The binder covers a surface of RibT, from Fructilactobacillus florum, made up of several strands, an adjoining loop and one face of a helix near the C-terminus. Every outcome here, like every structure, reflects how a prediction model sees the interface and has not been measured in a lab.

Target sequence: MLYKYQDDNKRIAMGILSLAKVRDRADYLEQELHWYNDSKQRNLYLWRDQFNNWAGVIGTESFSSCLVVRRITLTPDVNTVFNIFNVLDDLKQLYPDIPLQGTLATQNYLNTWEQNNERKNA

Starting binder, an 87-residue minibinder: HEELLTSEEIADLLLSILQKLQKKYPDLEIYIYETPDGDIGIIVVYKGKAIFLYVEELLDMSEDEIEEEVEDVVENFIENVEELEDQ

Predicted structure:
């Protein structure tokens, strides 16, 4: 389940990024959180797993005709294909009328998610 | 120790890779834009789907790493679009 990031959630977001063993220094991660807050085009979400634990940081960039998925970071204990699909499903429910598009970092997740959606609908 | 590329060199390398792929996949479209933060973005469109490439995300990669990763990810994207159209 996605929750829009607020500045009072900063410690939660930093904790998730640290547990995921993101190699960036803490000051670089803090700059990225600020970068998301600097524009209305950019969105940052916290994600709760099925056990109600804070387990993900999700970053997006909105264009007029699509949503670019820039970051999907899940903690190691929930970083599974199943939970990646749950994140993308949650994003699609939040943005039902525009396509999700990928970056170098996220396109492979979208490929497998789209293939799985076709299998379910076939 | 690998010698890292400048932003302009990375943009040129990306275009070279994508133009090679465009010869194999003639429907591939390539668009360049400048992000609000002054980064160079490249939008690769294939049959109504897009992938976004950002030069700043590649600054810590060697030339060989960029060639291998970009070509792999973009070809996988193209193949996924092809498979979805065959459904």
């Amino acid at each position: 389940m996605l929750y829009k990031y607020q500045d009072d959630n900063k410690r939660i977001a930093m904790g998730i990024l640290s547990l995921a063993k993101v190699r960036d220094r803490a000051d670089y991660l803090e700059q990225e959180l600020h970068w998301y807050n600097d524009s209305k085009q950019r969105n940052l979400y916290l994600w709760r797993d099925q056990f109600n634990n804070w387990a993900g940081v999700i970053g997006t960039e909105s264009f007029s005709s699509c949503l670019v998925v820039r970051r999907i970071t899940l903690t190691p204990d929930v970083n599974t294909v199943f939970n990646i699909f749950n994140v993308l499903d949650d994003l699609k429910q939040l943005y039902p009328d525009i396509p999700l598009q990928g970056t170098l970092a996220t396109q492979n997740y979208l490929n497998t998610w789209e293939q799985n959606n076709e299998r379910k609908n076939a | 120790h690998e010698e890292l590329l400048t932003s302009e060199e990375i943009a040129d390398l990306l275009l070279s890779i994508l133009q090679k792929l465009q010869k194999k996949y003639p429907d591939l479209e390539i668009y360049i834009y400048e992000t609000p933060d002054g980064d160079i973005g490249i939008i690769v469109v294939y049959k109504g789907k897009a992938i976004f490439l950002y030069v700043e995300e590649l600054l810590d990669m060697s030339e060989d790493e960029i060639e291998e990763e970009v070509e792999d990810v973009v070809e996988n994207f193209i193949e996924n679009v092809e498979e979805l159209e065959d459904q």

The binder's third strand runs along the target loop from Gln101 to Leu104, with binder Phe52 making a backbone hydrogen bond to target Gly102. The binder's third helix follows the target helix from Gln107 to Glu118. Mutations are always in the binder, and the residues they contact belong to the target. Each candidate is compared with the parent sequence, the best design up to that point.

The first candidate combines Ile51→Leu in the third strand with Leu58→Met in the second helix. Ile51 rests against target Thr103 and Gln107, while Leu58 only grazes Leu104. Predicted affinity increases, and this becomes the parent sequence. Leu51 keeps the same partners, and Met58 now packs against Leu104, as does binder Met61. Binder Glu56 also pairs with target Arg70, and binder Asn76 hydrogen-bonds to Asn108. Fuller burial of the hydrophobic Leu104 may explain the gain, though neither mutation is tested alone.

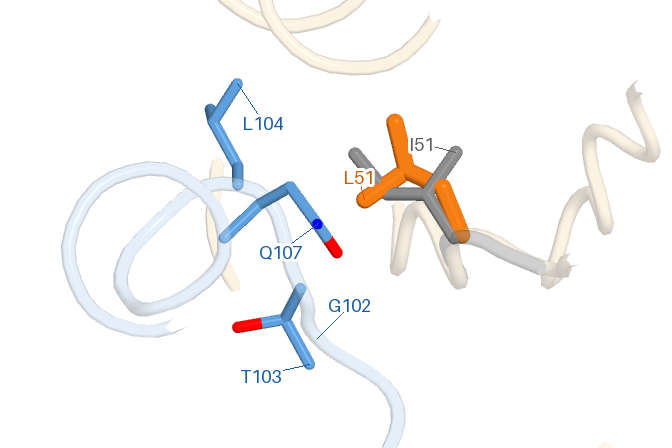
Ile51→Leu beside target Thr103, Leu104 and Gln107, with the old side chain gray, the new one orange and target residues blue. Here and below, any dashes link polar atoms that lie close in one sampled model; a bond that most other predictions lack is treated as absent in the text.

Asp37→Glu alters a loop residue that hydrogen-bonds to target Trp35 and forms a salt bridge with Arg42. With it comes Phe77→Leu, where the third helix leans on Gln107. The ranking is essentially unchanged, so the parent stays. Glu37 keeps the salt bridge without the hydrogen bond, and Leu77 only brushes Gln107 and Asn111. New contacts from binder Lys49 and Ala50 to target Gln101 may offset these losses.

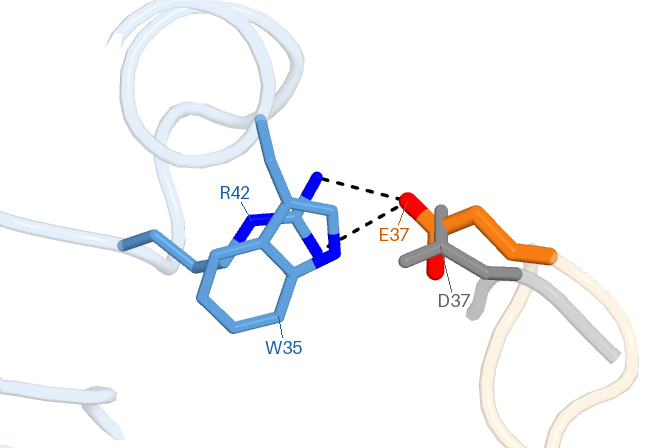
Asp37→Glu with target Trp35 and Arg42.

Met58→Ala shortens a side chain touching target Leu104, and Leu84→Phe enlarges one lying against Glu114 and Glu118. This candidate ranks lower. Phe84 retains both neighbors, but Ala58 has no stable contact and binder Met61 also leaves Leu104. Binder Glu57 trades its salt bridge with Arg70 for contacts with Thr103 and Leu104. A thinner hydrophobic cover over Leu104 is a plausible cause.

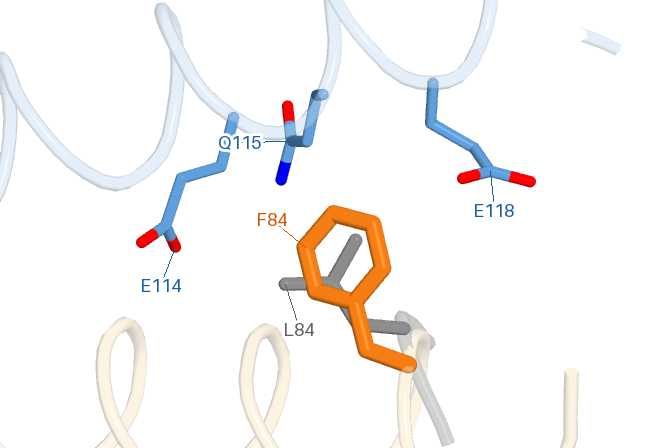
Leu84→Phe with target Glu114, Gln115 and Glu118.

Phe77→His and Leu84→Glu put polar groups where the third helix meets target Gln107 and the Glu114–Glu118 pair, respectively. Predicted affinity decreases sharply. The model cannot place the binder reliably, so there are no new contacts to inspect. A carboxylate between target glutamates would likely be repelled, although His77 may contribute too.

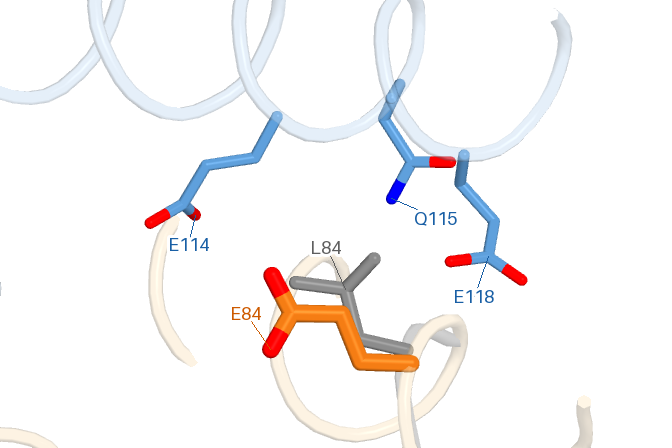
Leu84→Glu, overlaid on the parent's pose, with target Glu114, Gln115 and Glu118.

Next come Ala50→Val, at a strand position whose backbone hydrogen-bonds to target Gln101, and Asn76→Lys, at the helix residue bonded to Asn108. Predicted affinity holds steady, and neither is kept. Val50 preserves the backbone bond and adds packing against Gln101, while Lys76 only skims Asn108 and Asn111. The changes may cancel, or both may matter little.

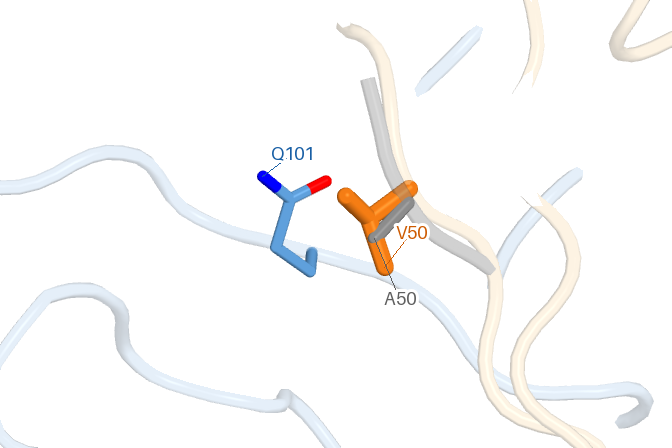
Ala50→Val with target Gln101.

Leu51→Glu replaces the side chain nestled against target Thr103 and Gln107, and Asp72→Asn neutralizes a third-helix residue that scarcely reaches Asn108. The candidate is predicted to bind far more weakly, with no dependable pose. Position 51 is the likelier cause, since a charge packed into an interface must give up favorable contact with water.

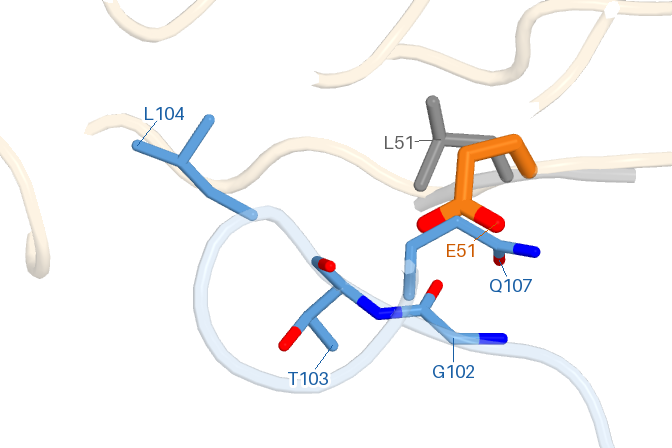
Leu51→Glu, overlaid on the parent's pose, with target Thr103, Leu104 and Gln107.

Tyr33→Thr removes a first-strand ring that lies on target Phe63, while Phe77→Tyr adds a hydroxyl to the ring against Gln107. The pair ranks much lower, and the binding geometry becomes uncertain. Lost aromatic packing or a poorly accommodated hydroxyl could each be responsible.

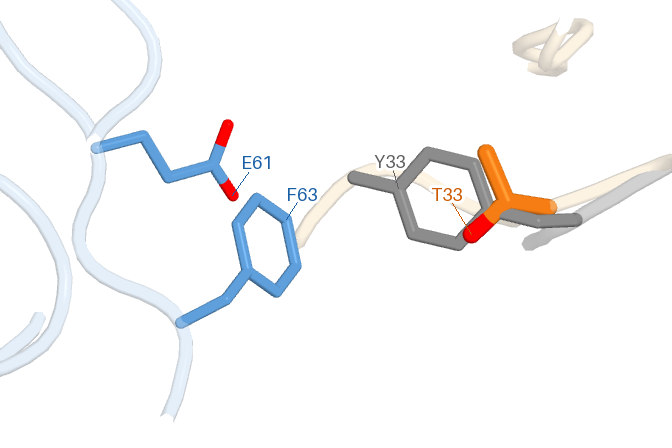
Tyr33→Thr, overlaid on the parent's pose, with target Glu61 and Phe63.

Another candidate carries Met58→Phe, at the contact with target Leu104, and Leu84→Pro, at the contact with Glu114 and Glu118. Predicted affinity decreases steeply, and no trustworthy complex emerges. Proline lacks the backbone NH that a helix uses and may distort the end of the third helix. The rigid Phe58 could also fit less well than flexible methionine.

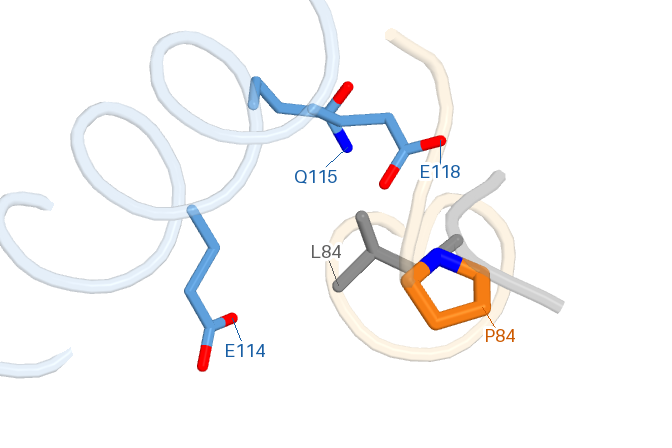
Leu84→Pro, overlaid on the parent's pose, with target Glu114, Gln115 and Glu118.

Leu51→His changes the residue against target Thr103 and Gln107, and Glu83→Gly removes a third-helix side chain that hydrogen-bonds to Gln115. This design ranks far below the parent sequence and has no well-defined placement. A polar ring may suit leucine's site poorly, and glycine tends to loosen helices.

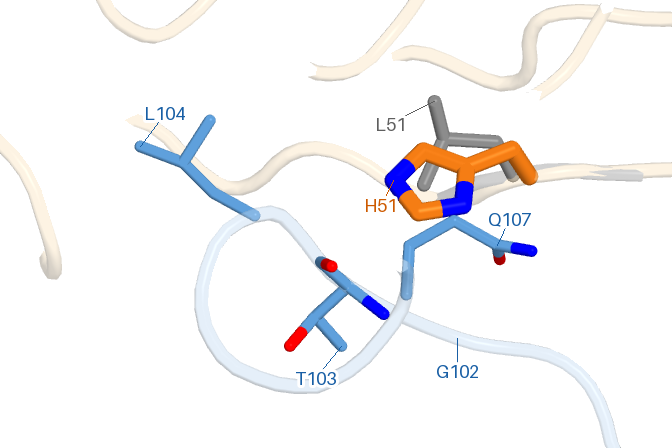
Leu51→His, overlaid on the parent's pose, with target Thr103, Leu104 and Gln107.

Phe77→Thr and Asn80→Thr sit a helical turn apart. Phe77 contacts target Gln107, and Asn80 hydrogen-bonds to Asn111, Glu114 and Gln115. The candidate ranks about level with the parent, which is retained. Thr77 now bonds to Asn111, Thr80 keeps the bond to Gln115, and binder Lys49 gains bonds to Leu100 and Gln101. The polar network seems able to rearrange, and a ring at 77 appears dispensable in this setting.

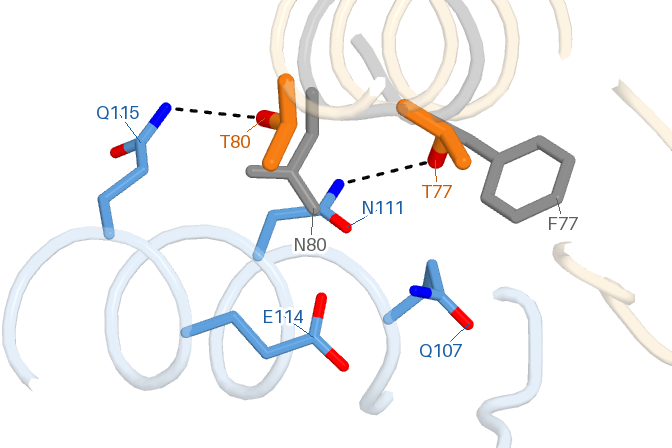
Asn80→Thr and Phe77→Thr with target Gln107, Asn111, Glu114 and Gln115.

Thr6→Asn falls in a loop with no lasting target contact, and Tyr33→Lys replaces the ring on target Phe63. There is no appreciable change in predicted affinity, and neither is adopted. Asn6 stays clear of the target, and Lys33 only just reaches Phe63. That ring contact therefore looks optional, which shifts suspicion toward Tyr77 in the earlier pair without clearing Thr33.

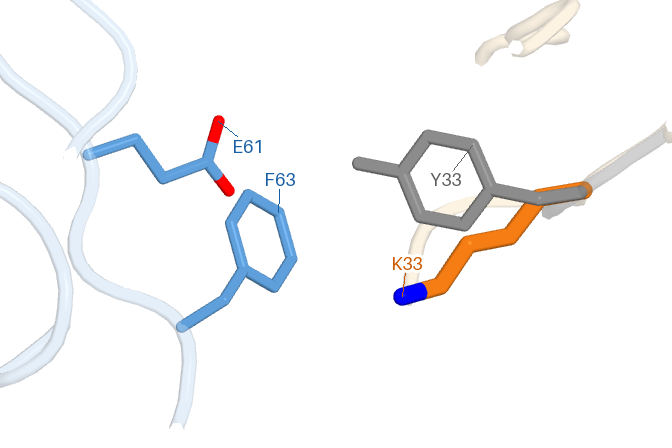
Tyr33→Lys with target Glu61 and Phe63.

Leu51→Gln, against target Thr103 and Gln107, is paired with Gln87→His at the binder's C-terminus, which touches Glu118. Much weaker binding is predicted, and the model settles on no convincing arrangement. Glutamate, histidine and glutamine at 51 now share this result despite different accompanying mutations. The simplest inference is that the position needs a nonpolar side chain.

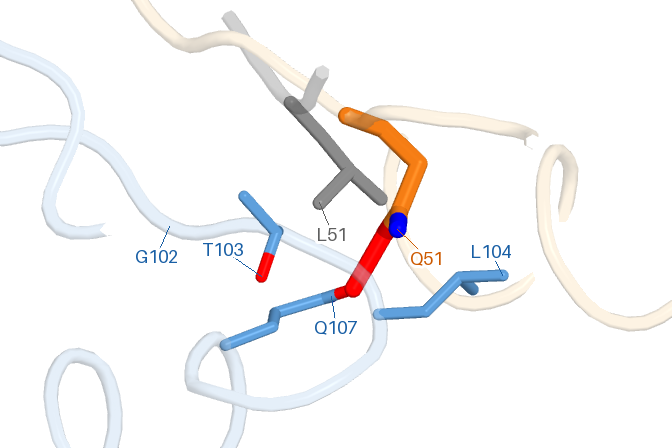
Leu51→Gln, overlaid on the parent's pose, with target Thr103, Leu104 and Gln107.

Val45→Pro changes a second-strand residue with no regular target contact. Tyr54→Phe removes the hydroxyl from a third-strand residue that hydrogen-bonds to target Glu61 and packs against Arg70 and Thr103. The candidate is predicted to bind more tightly and becomes the new parent sequence. Phe54 keeps the packing without the hydrogen bond, and Pro45 remains away from the target. The contacts do not explain the gain, which could come from either mutation.

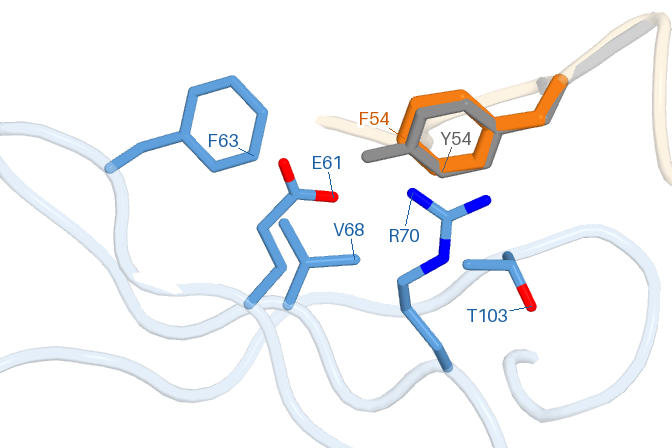
Tyr54→Phe with target Glu61, Phe63, Val68, Arg70 and Thr103.

Phe54→Glu swaps the ring on target Arg70 and Thr103 for an acid, and Asn80→His changes the residue bonded to Asn111, Glu114 and Gln115. Predicted affinity decreases. Glu54 forms a salt bridge with Arg70 but sits close to the like-charged Glu61, while His80 still bonds to Glu114 and Gln115. Binder Tyr33 and Glu83 also lose their contacts with Phe63 and Gln115. Repulsion and lost ring packing probably outweigh the new salt bridge.

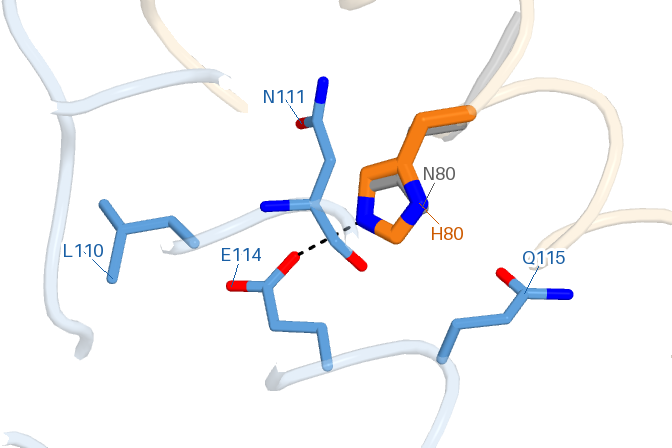
Asn80→His with target Leu110, Asn111, Glu114 and Gln115.

Phe77→Arg, at the contact with target Gln107, arrives with Glu79→Lys, a third-helix position that does not engage the target. The result ranks lower. Arg77 still packs against Gln107 and adds a hydrogen bond to Gln101 and a salt bridge with Glu114, while binder Asn76 loses Asn108. The added bonds may not repay the cost of partly burying a charge, though Lys79 could also affect the helix.

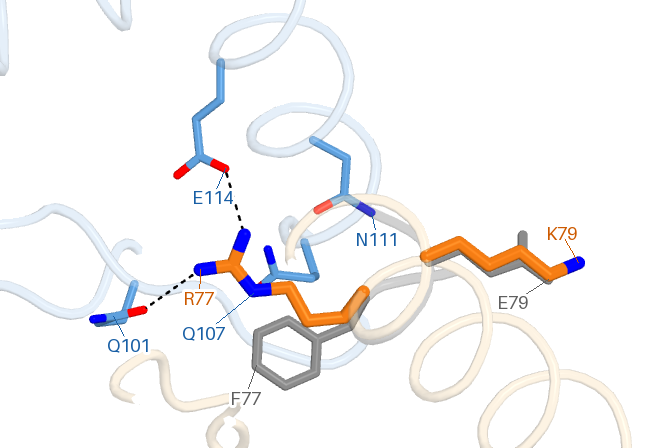
Phe77→Arg and Glu79→Lys with target Gln101, Gln107, Asn111 and Glu114.

Ala50→Lys changes the residue whose backbone bonds to target Gln101, and Asp72→Arg reverses a charge at the fringe of Asn108. The ranking hardly moves, and the parent stands. Like valine before it, Lys50 keeps the backbone bond and lies against Gln101, while Arg72 remains marginal. This tolerance at 72 supports Glu51 as the cause of the earlier drop.

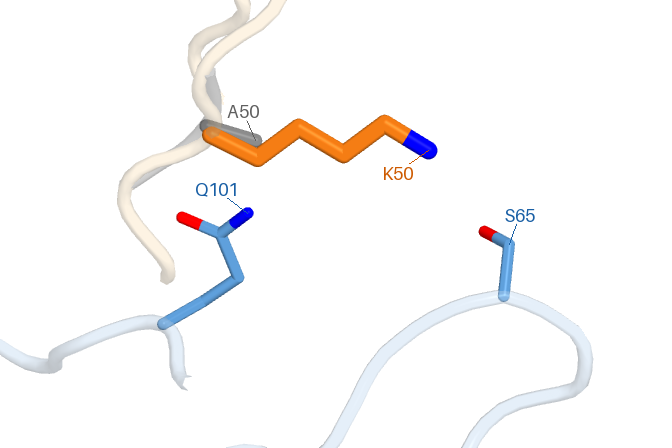
Ala50→Lys with target Ser65 and Gln101.

His1→Ser, at the noncontacting N-terminus, accompanies another use of Asn80→His, where asparagine bonds to target Asn111, Glu114 and Gln115. Predicted affinity stays about the same, so neither is carried forward. Ser1 makes no stable contact, and His80 bonds to Glu114 and Gln115 while packing against Asn111. Histidine thus appears acceptable here, pointing to Glu54 as the liability when the two are combined.

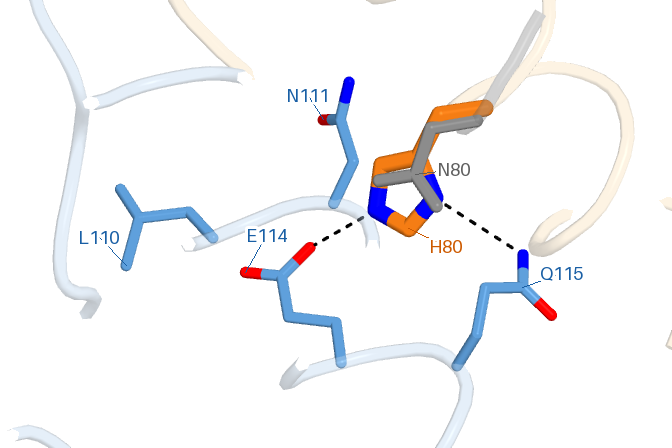
Asn80→His with target Leu110, Asn111, Glu114 and Gln115.

Asp37→Asn neutralizes the loop residue that engages target Trp35 and Arg42, and Glu57→Arg reverses the second-helix charge paired with Arg70. The candidate ranks far lower, with no credible docked structure. Both salt bridges would be lost and Arg57 would face another arginine, a likely explanation that cannot be divided between the mutations.

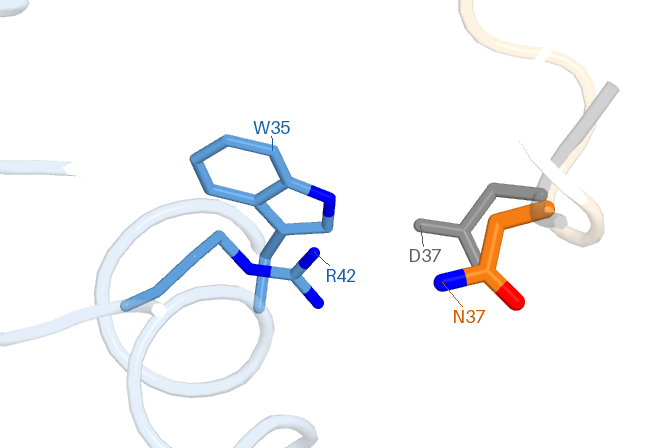
Asp37→Asn, overlaid on the parent's pose, with target Trp35 and Arg42.

The best design overall carries Val45→Pro, Ile51→Leu, Tyr54→Phe and Leu58→Met. It ranks higher than the start, and its interface is predicted with confidence.

Final binder: HEELLTSEEIADLLLSILQKLQKKYPDLEIYIYETPDGDIGIIVPYKGKALFLFVEEMLDMSEDEIEEEVEDVVENFIENVEELEDQ

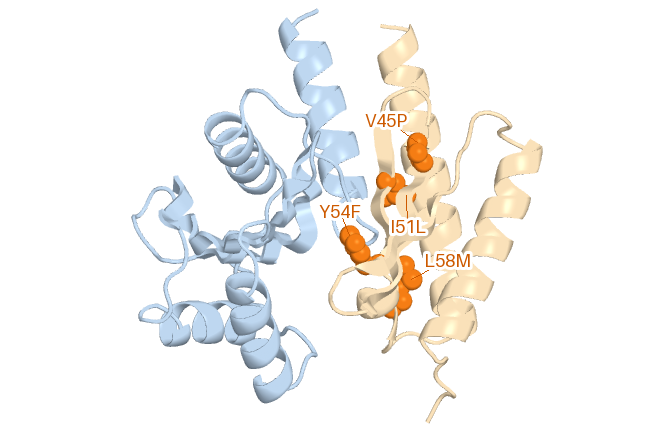
The whole final complex, with the target pale blue, the binder pale orange and side chains that differ from the start as orange spheres.

Against this target, the predictions favor a nonpolar center built on the binder's third strand. Position 51 does best with an aliphatic side chain against target Thr103 and Gln107, and position 54 with an aromatic ring against Arg70 and Thr103. Binder Phe52, never varied, covers target Phe63, Cys66 and Val68. The higher-ranking designs surround target Leu104 with binder Leu53, Met58, Met61, Val70 and Val73.

Around that center, the predictions favor acids at binder positions 37 and 57, facing target Arg42 and Arg70. Along the target helix, they accept phenylalanine, leucine or threonine at 77 and a hydrogen-bonding residue at 80, with leucine retained at 84. Binder positions 33, 50 and 72 allow some variety.

The clearest thing to avoid is a polar side chain at binder position 51. With less certainty, because mutations come in pairs, the predictions also disfavor an acid at 54 or 84, alanine or phenylalanine at 58, histidine, tyrosine or arginine at 77, and glycine or proline near the end of the third helix.